# Design review: a minibinder against a RelE/ParE family toxin

The starting design is a helical, 63-residue minibinder set against a bacterial RelE/ParE family toxin from a type II toxin-antitoxin system. All structures and binding outcomes here are computed predictions, not measurements.

Target: MRVFLNKWFCRWTKDERVPAATIWAVAEEVVAGNVEADLGGLLFKKRIPRQGEGKRSGYRVLVGFQKQGSNRVVFLYAFSKNQQANITTKERKALQLVAQAFLEATSEQLGQLLLKKEYMEIFENERDS

Starting design: EEEEETEIDKEIFEIVVSAAKLAIEQGMATSKFGKAFKTEKELKEFLKKHNSFNALIEKLESV

Binder helix 1 supplies much of the interface. Its I8, E11, I12 and I15 gather around target Y77, while L22, E25 and Q26 reach the target stretch from Q109 to E118. In helix 2, F33 rests on target L97, V98 and A101, and helix 4 lies along target K90 to L97.

Each round edits the working design, the best one so far. Residues belong to the binder unless labelled as the target's.

## Round 1: K44→E and N54→K

For K44→E with N54→K, predicted binding shows no clear movement. Position 44, in helix 3, has no lasting target contact either way. In helix 4, N54 hydrogen-bonds to target K90, which the like-charged lysine only grazes. Neither edit is kept.

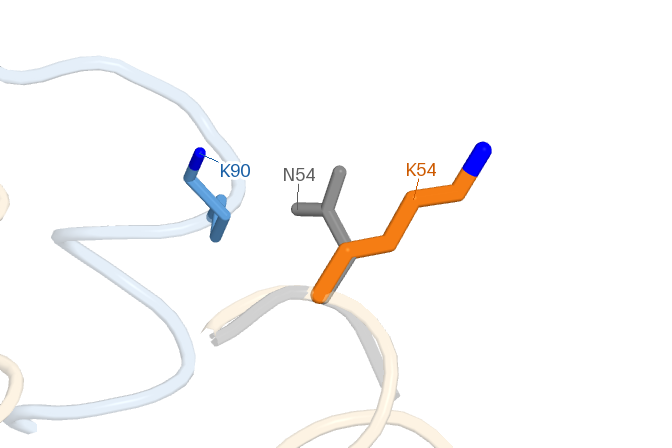
N54→K beside target K90, with the old side chain in gray, the new one in orange and target residues in blue. Dashes in these pictures mark polar contacts in a single prediction; the text counts only contacts that most of the models share.

## Round 2: N54→S and I57→M

It would seem that N54→S with I57→M leaves predicted affinity higher. Serine keeps the hydrogen bond to target K90. Where isoleucine meets only target A94, the longer methionine also lies against target K90 and K93. Packing along those lysines' hydrocarbon stems may explain the gain, though neither edit is tested alone. Both enter the working design.

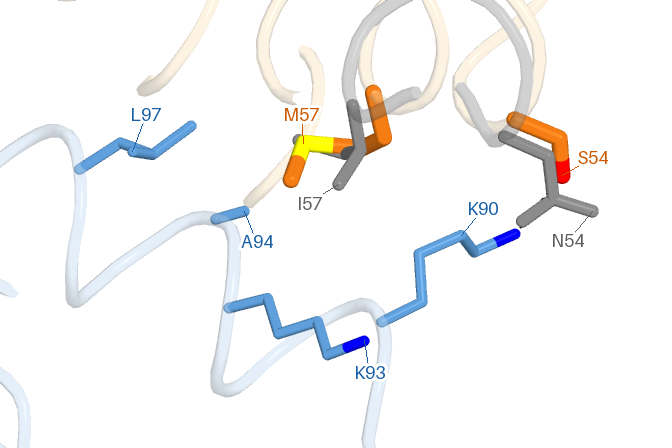
I57→M and N54→S with target K90, K93, A94 and L97.

## Round 3: D9→E, L22→N and Q26→L

Binding under D9→E, L22→N and Q26→L is predicted to improve. All three lie in helix 1. E9 trades a salt bridge to target K90 for a backbone hydrogen bond with target E91, whose like charge stays close. N22 keeps leucine's packing on target L113 and E118 and adds a hydrogen bond to the latter. L26 retains the contacts with target Q109 and Q112 and adds nonpolar contact with target L113. The three are carried forward together, sharing the credit.

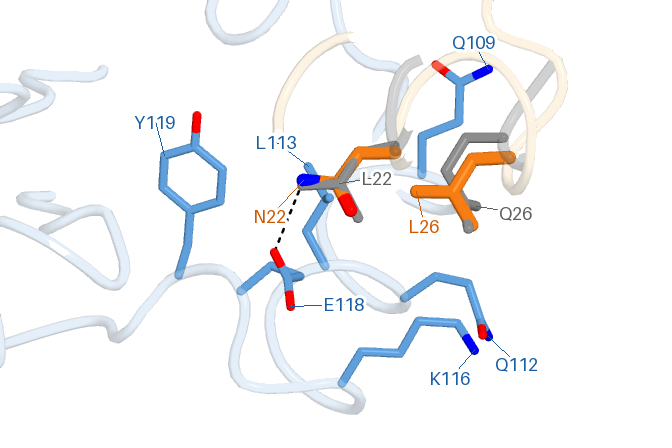
Q26→L and L22→N with target Q109, Q112, L113, K116 and E118.

## Round 4: I8→R and E11→H

Modeling suggests that, with I8→R and E11→H, the binder roughly retains its affinity. I8 packs against target Y77, F79 and Q84. Arginine keeps target Y77, forms a salt bridge with target E91, and hydrogen-bonds to target Q84 and the backbone of target A85 and N86. H11 stays against target W8 and Y77 but loses glutamate's hydrogen bond to the tyrosine. Gains and losses may cancel, and neither edit is adopted.

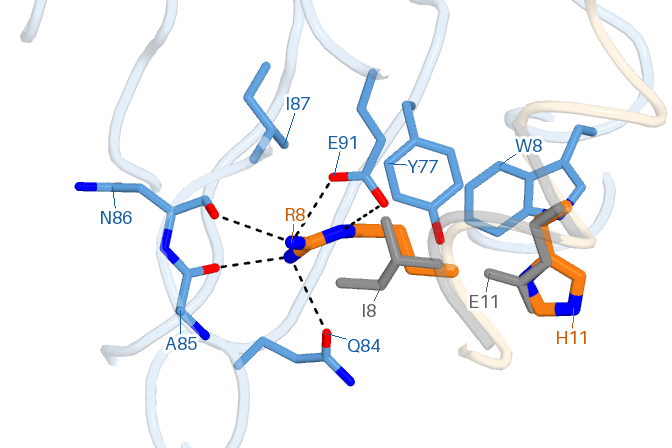
I8→R and E11→H with target W8, Y77, Q84 and E91.

## Round 5: I8→R, E11→H and E45→D

For I8→R, E11→H and E45→D, the computed direction of binding is flat. R8 and H11 repeat their contacts from round 4, and position 45 in helix 3 holds no steady contact with either acidic side chain. The working design stands.

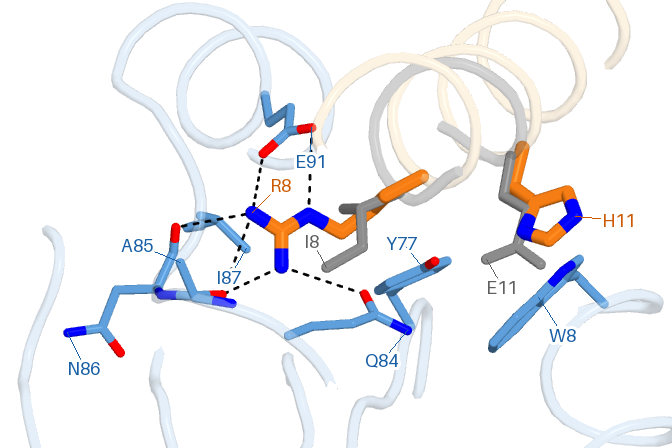
I8→R and E11→H near target W8, Y77, A85 and N86.

## Round 6: I8→R, E11→H and A29→K

It would seem that I8→R, E11→H and A29→K leave predicted affinity about where it was. R8 builds the same polar network, while H11 now rests only on target W8. Loop position 29 engages the target as neither alanine nor lysine. Nothing is carried forward.

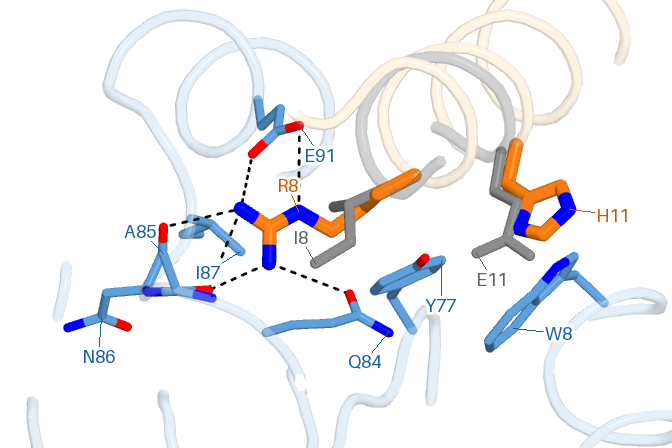
I8→R and E11→H beside target W8, Y77, I87 and E91.

## Round 7: I12→W and V16→F

Binding under I12→W and V16→F is predicted to be severely impaired. In mid-helix 1, tryptophan keeps isoleucine's contacts with target Y77, E91 and L95 and adds a hydrogen bond to the glutamate. F16 reaches target V98 as well as valine's partner, target A94. However, I8 comes off target Y77, suggesting that the large rings disturb a close fit. Both are dropped.

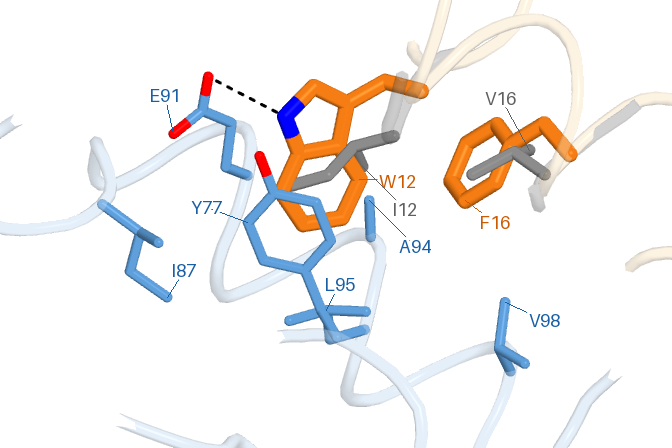
I12→W and V16→F with target Y77, E91, A94, L95 and V98.

## Round 8: T6→S, L26→N and S31→N

Modeling suggests that, after T6→S, L26→N and S31→N, the binder keeps about the same affinity. Position 6 in helix 1 loses only glancing contacts. N26 merely brushes target Q109, Q112 and L113, where leucine packs, while loop residue N31 settles onto target A101, which serine only skims. Leucine at 26 thus appears dispensable in this combination. The working design is unchanged.

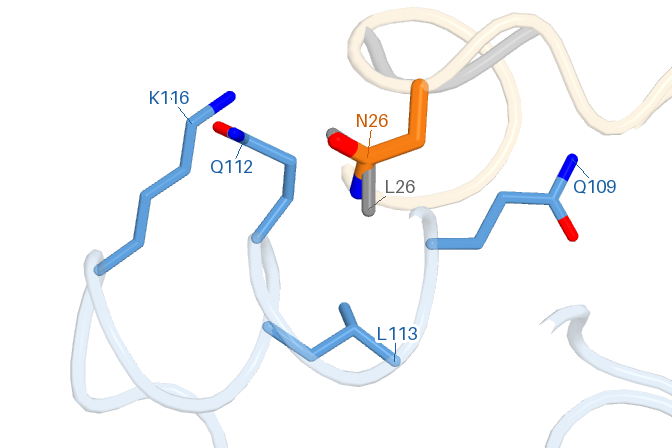
L26→N with target Q109, Q112, L113 and K116.

## Round 9: I12→K and F33→I

For I12→K with F33→I, predicted binding moves sharply downward. Lysine gains a salt bridge to target E91 and hydrogen bonds to target Y77 and Q84, but gives up target L95. The smaller I33 keeps target L97 and V98 and loses target A101. The polar bonds probably cannot repay the lost nonpolar packing and the cost of partly burying a charge. Neither edit is kept.

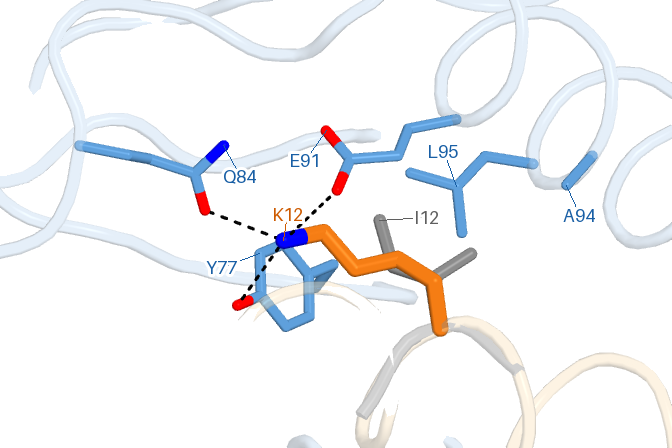
I12→K with target Y77, Q84, E91 and L95.

## Round 10: L26→F and F33→Y

It would seem that L26→F with F33→Y leaves expected affinity far lower. F26 shifts its packing from target Q109 toward target K116. Y33 keeps phenylalanine's partners and adds a hydrogen bond to the backbone of target V98. The contacts do not explain so large a drop, though a hydroxyl may be costly in this nonpolar patch. Both edits are set aside.

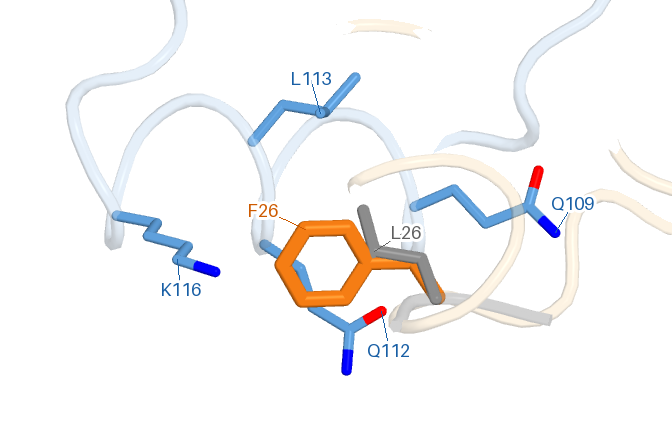
L26→F with target Q109, Q112, L113 and K116.

## Round 11: N22→F and L26→Q

Binding under N22→F and L26→Q is predicted to be impaired. F22 lies against target Q109, Q112 and L113 but cannot make asparagine's hydrogen bond to target E118. Of leucine's partners, Q26 holds only target Q112. Either loss could matter, and the working design keeps N22 and L26.

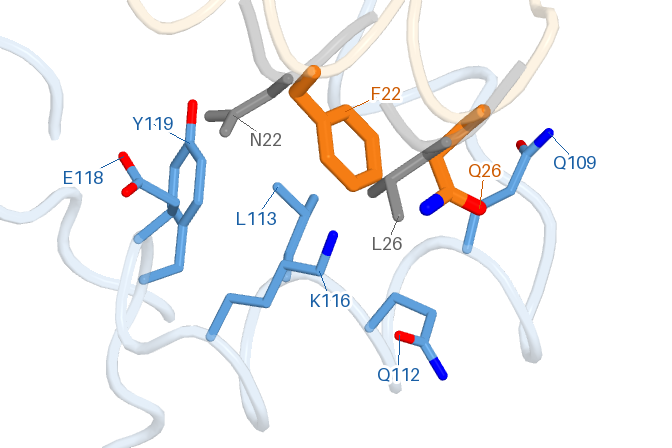
N22→F and L26→Q with target Q109, Q112, L113 and E118.

## Round 12: E9→K and S31→Y

Modeling suggests that, upon E9→K and S31→Y, the binder loses much of its affinity. Despite its opposite charge, K9 hardly reaches target E91, and the backbone hydrogen bond there disappears. Y31 packs against and hydrogen-bonds to target E104, which serine only grazes. Elsewhere, I15 leaves target Y77 and N22 loses its bond to target E118, hinting that helix 1 shifts. The pair is discarded.

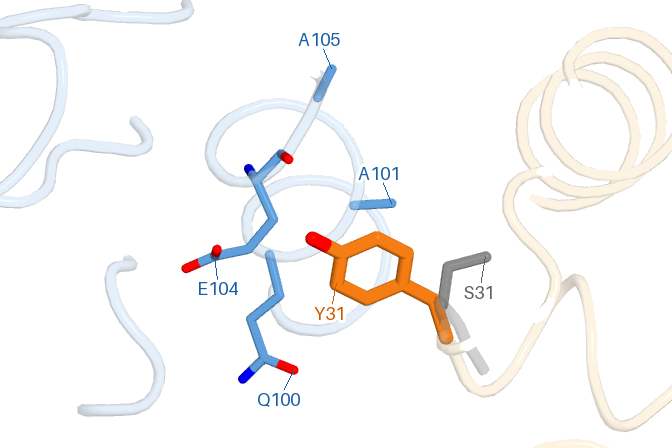
S31→Y with target Q100, A101, E104 and A105.

## Round 13: I8→R, E11→H and F53→L

For I8→R, E11→H and F53→L, predicted binding stays about level. R8 forms its familiar network, and position 11 hydrogen-bonds to target W8 instead of target Y77. In helix 4, L53 keeps target K90 and E91 but lets go of target A94, so the ring seems unnecessary here. None is adopted.

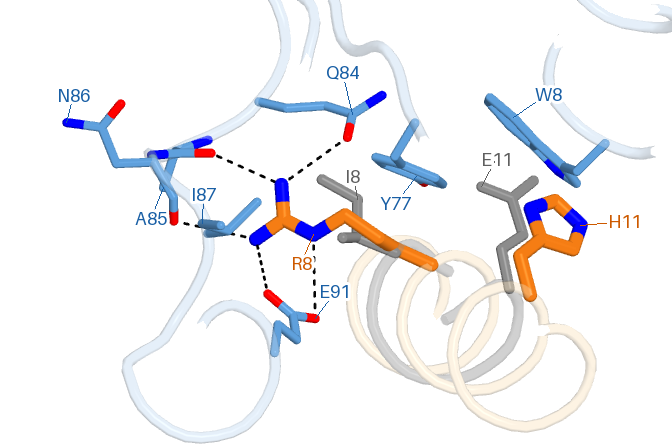
I8→R and E11→H among target W8, Y77, Q84, N86 and E91.

## Round 14: S31→T and F53→V

It would seem that S31→T with F53→V leaves computed affinity higher. Threonine, one methyl larger than serine, turns a glancing contact with target A101 into packing. Valine keeps only target E91, releasing target K90 and A94. Elsewhere, E5 meets target N86, I8 meets target Q83 and M57 reaches target L97, while E61 loses its salt bridge to target K93. The binder may be reseating itself, through either edit or both. The two join the working design.

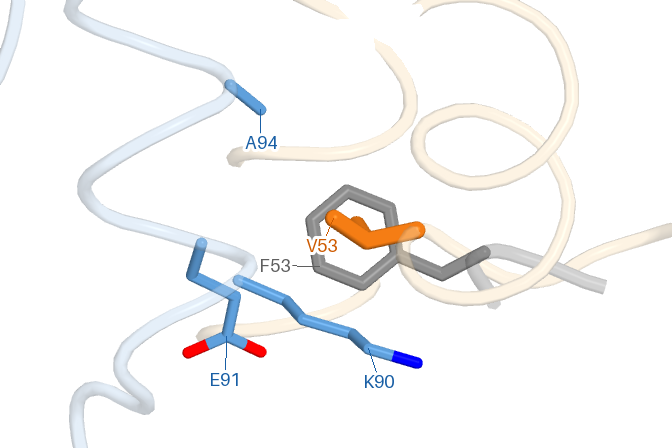
F53→V with target K90, E91 and A94.

## Round 15: I12→P and N22→D

Binding under I12→P and N22→D is predicted to be greatly weakened. Proline loses isoleucine's contact with target L95 and probably distorts helix 1. D22 forms a salt bridge with target K116 but puts negative charge beside target E118, whereas asparagine hydrogen-bonds to both. Neither edit is retained.

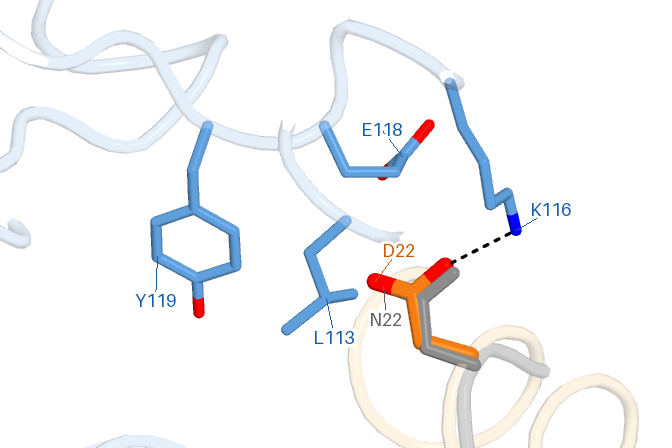
N22→D with target L113, K116, E118 and Y119.

## Round 16: I8→F and E11→W

Modeling suggests that, with I8→F and E11→W, the binder loses affinity. F8 stays on target Y77 and swaps target Q83 for target F79. W11 adds packing on target W12 and A78 but forfeits the hydrogen bond to target Y77. I15 also leaves that tyrosine and A19 leaves target V98, so the added bulk may displace the helix. Both edits are dropped.

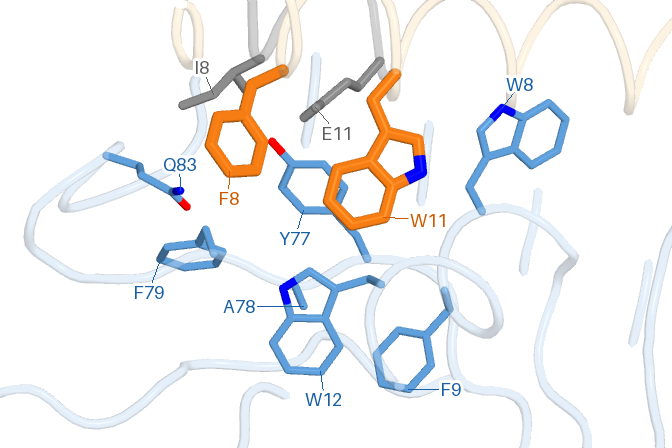
I8→F and E11→W with target W8, W12, Y77, F79 and Q83.

## The final design

The best design comes from round 14 and carries D9→E, L22→N, Q26→L, S31→T, F53→V, N54→S and I57→M. It is predicted to bind far better than the start, and its interface is modeled with confidence.

Final design: EEEEETEIEKEIFEIVVSAAKNAIELGMATTKFGKAFKTEKELKEFLKKHNSVSALMEKLESV

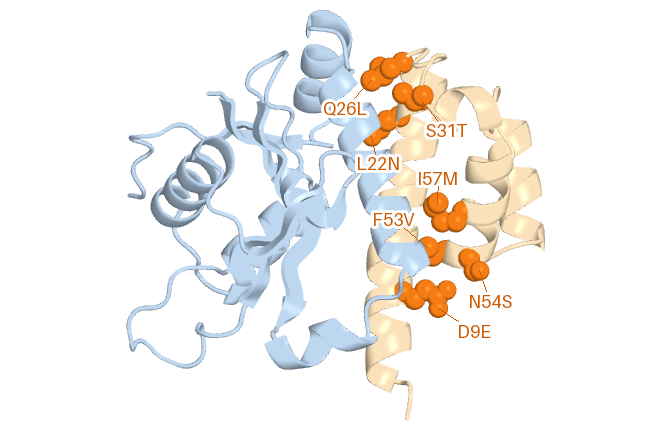
The final complex, with the target in pale blue, the binder in pale orange and side chains that differ from the start as orange spheres.

## What this target wants

The predictions favor a closely fitted nonpolar core, with I12 and I15 against the surface formed by target W8, Y77, L95 and V98, and F33 on target L97, V98 and A101. Every round that alters I12 or F33 is predicted to bind far worse, although each includes a second edit.

Around that core, they favor glutamate at 11 to bond with target Y77, and a neutral amide at 22 between the opposite charges of target K116 and E118. Leucine suits position 26, though asparagine is tolerated in one combination. Small side chains suit 31, 53 and 54, and a flexible methionine at 57 spans target K90 to L97. These preferences all come from grouped edits.

The predictions argue against bulk, charge or proline at 12, replacing F33, and adding aromatic rings along the contact face of helix 1 or at 31. Extra polar bonds are no guarantee either: arginine at 8, always tried with histidine at 11, makes several without a predicted gain.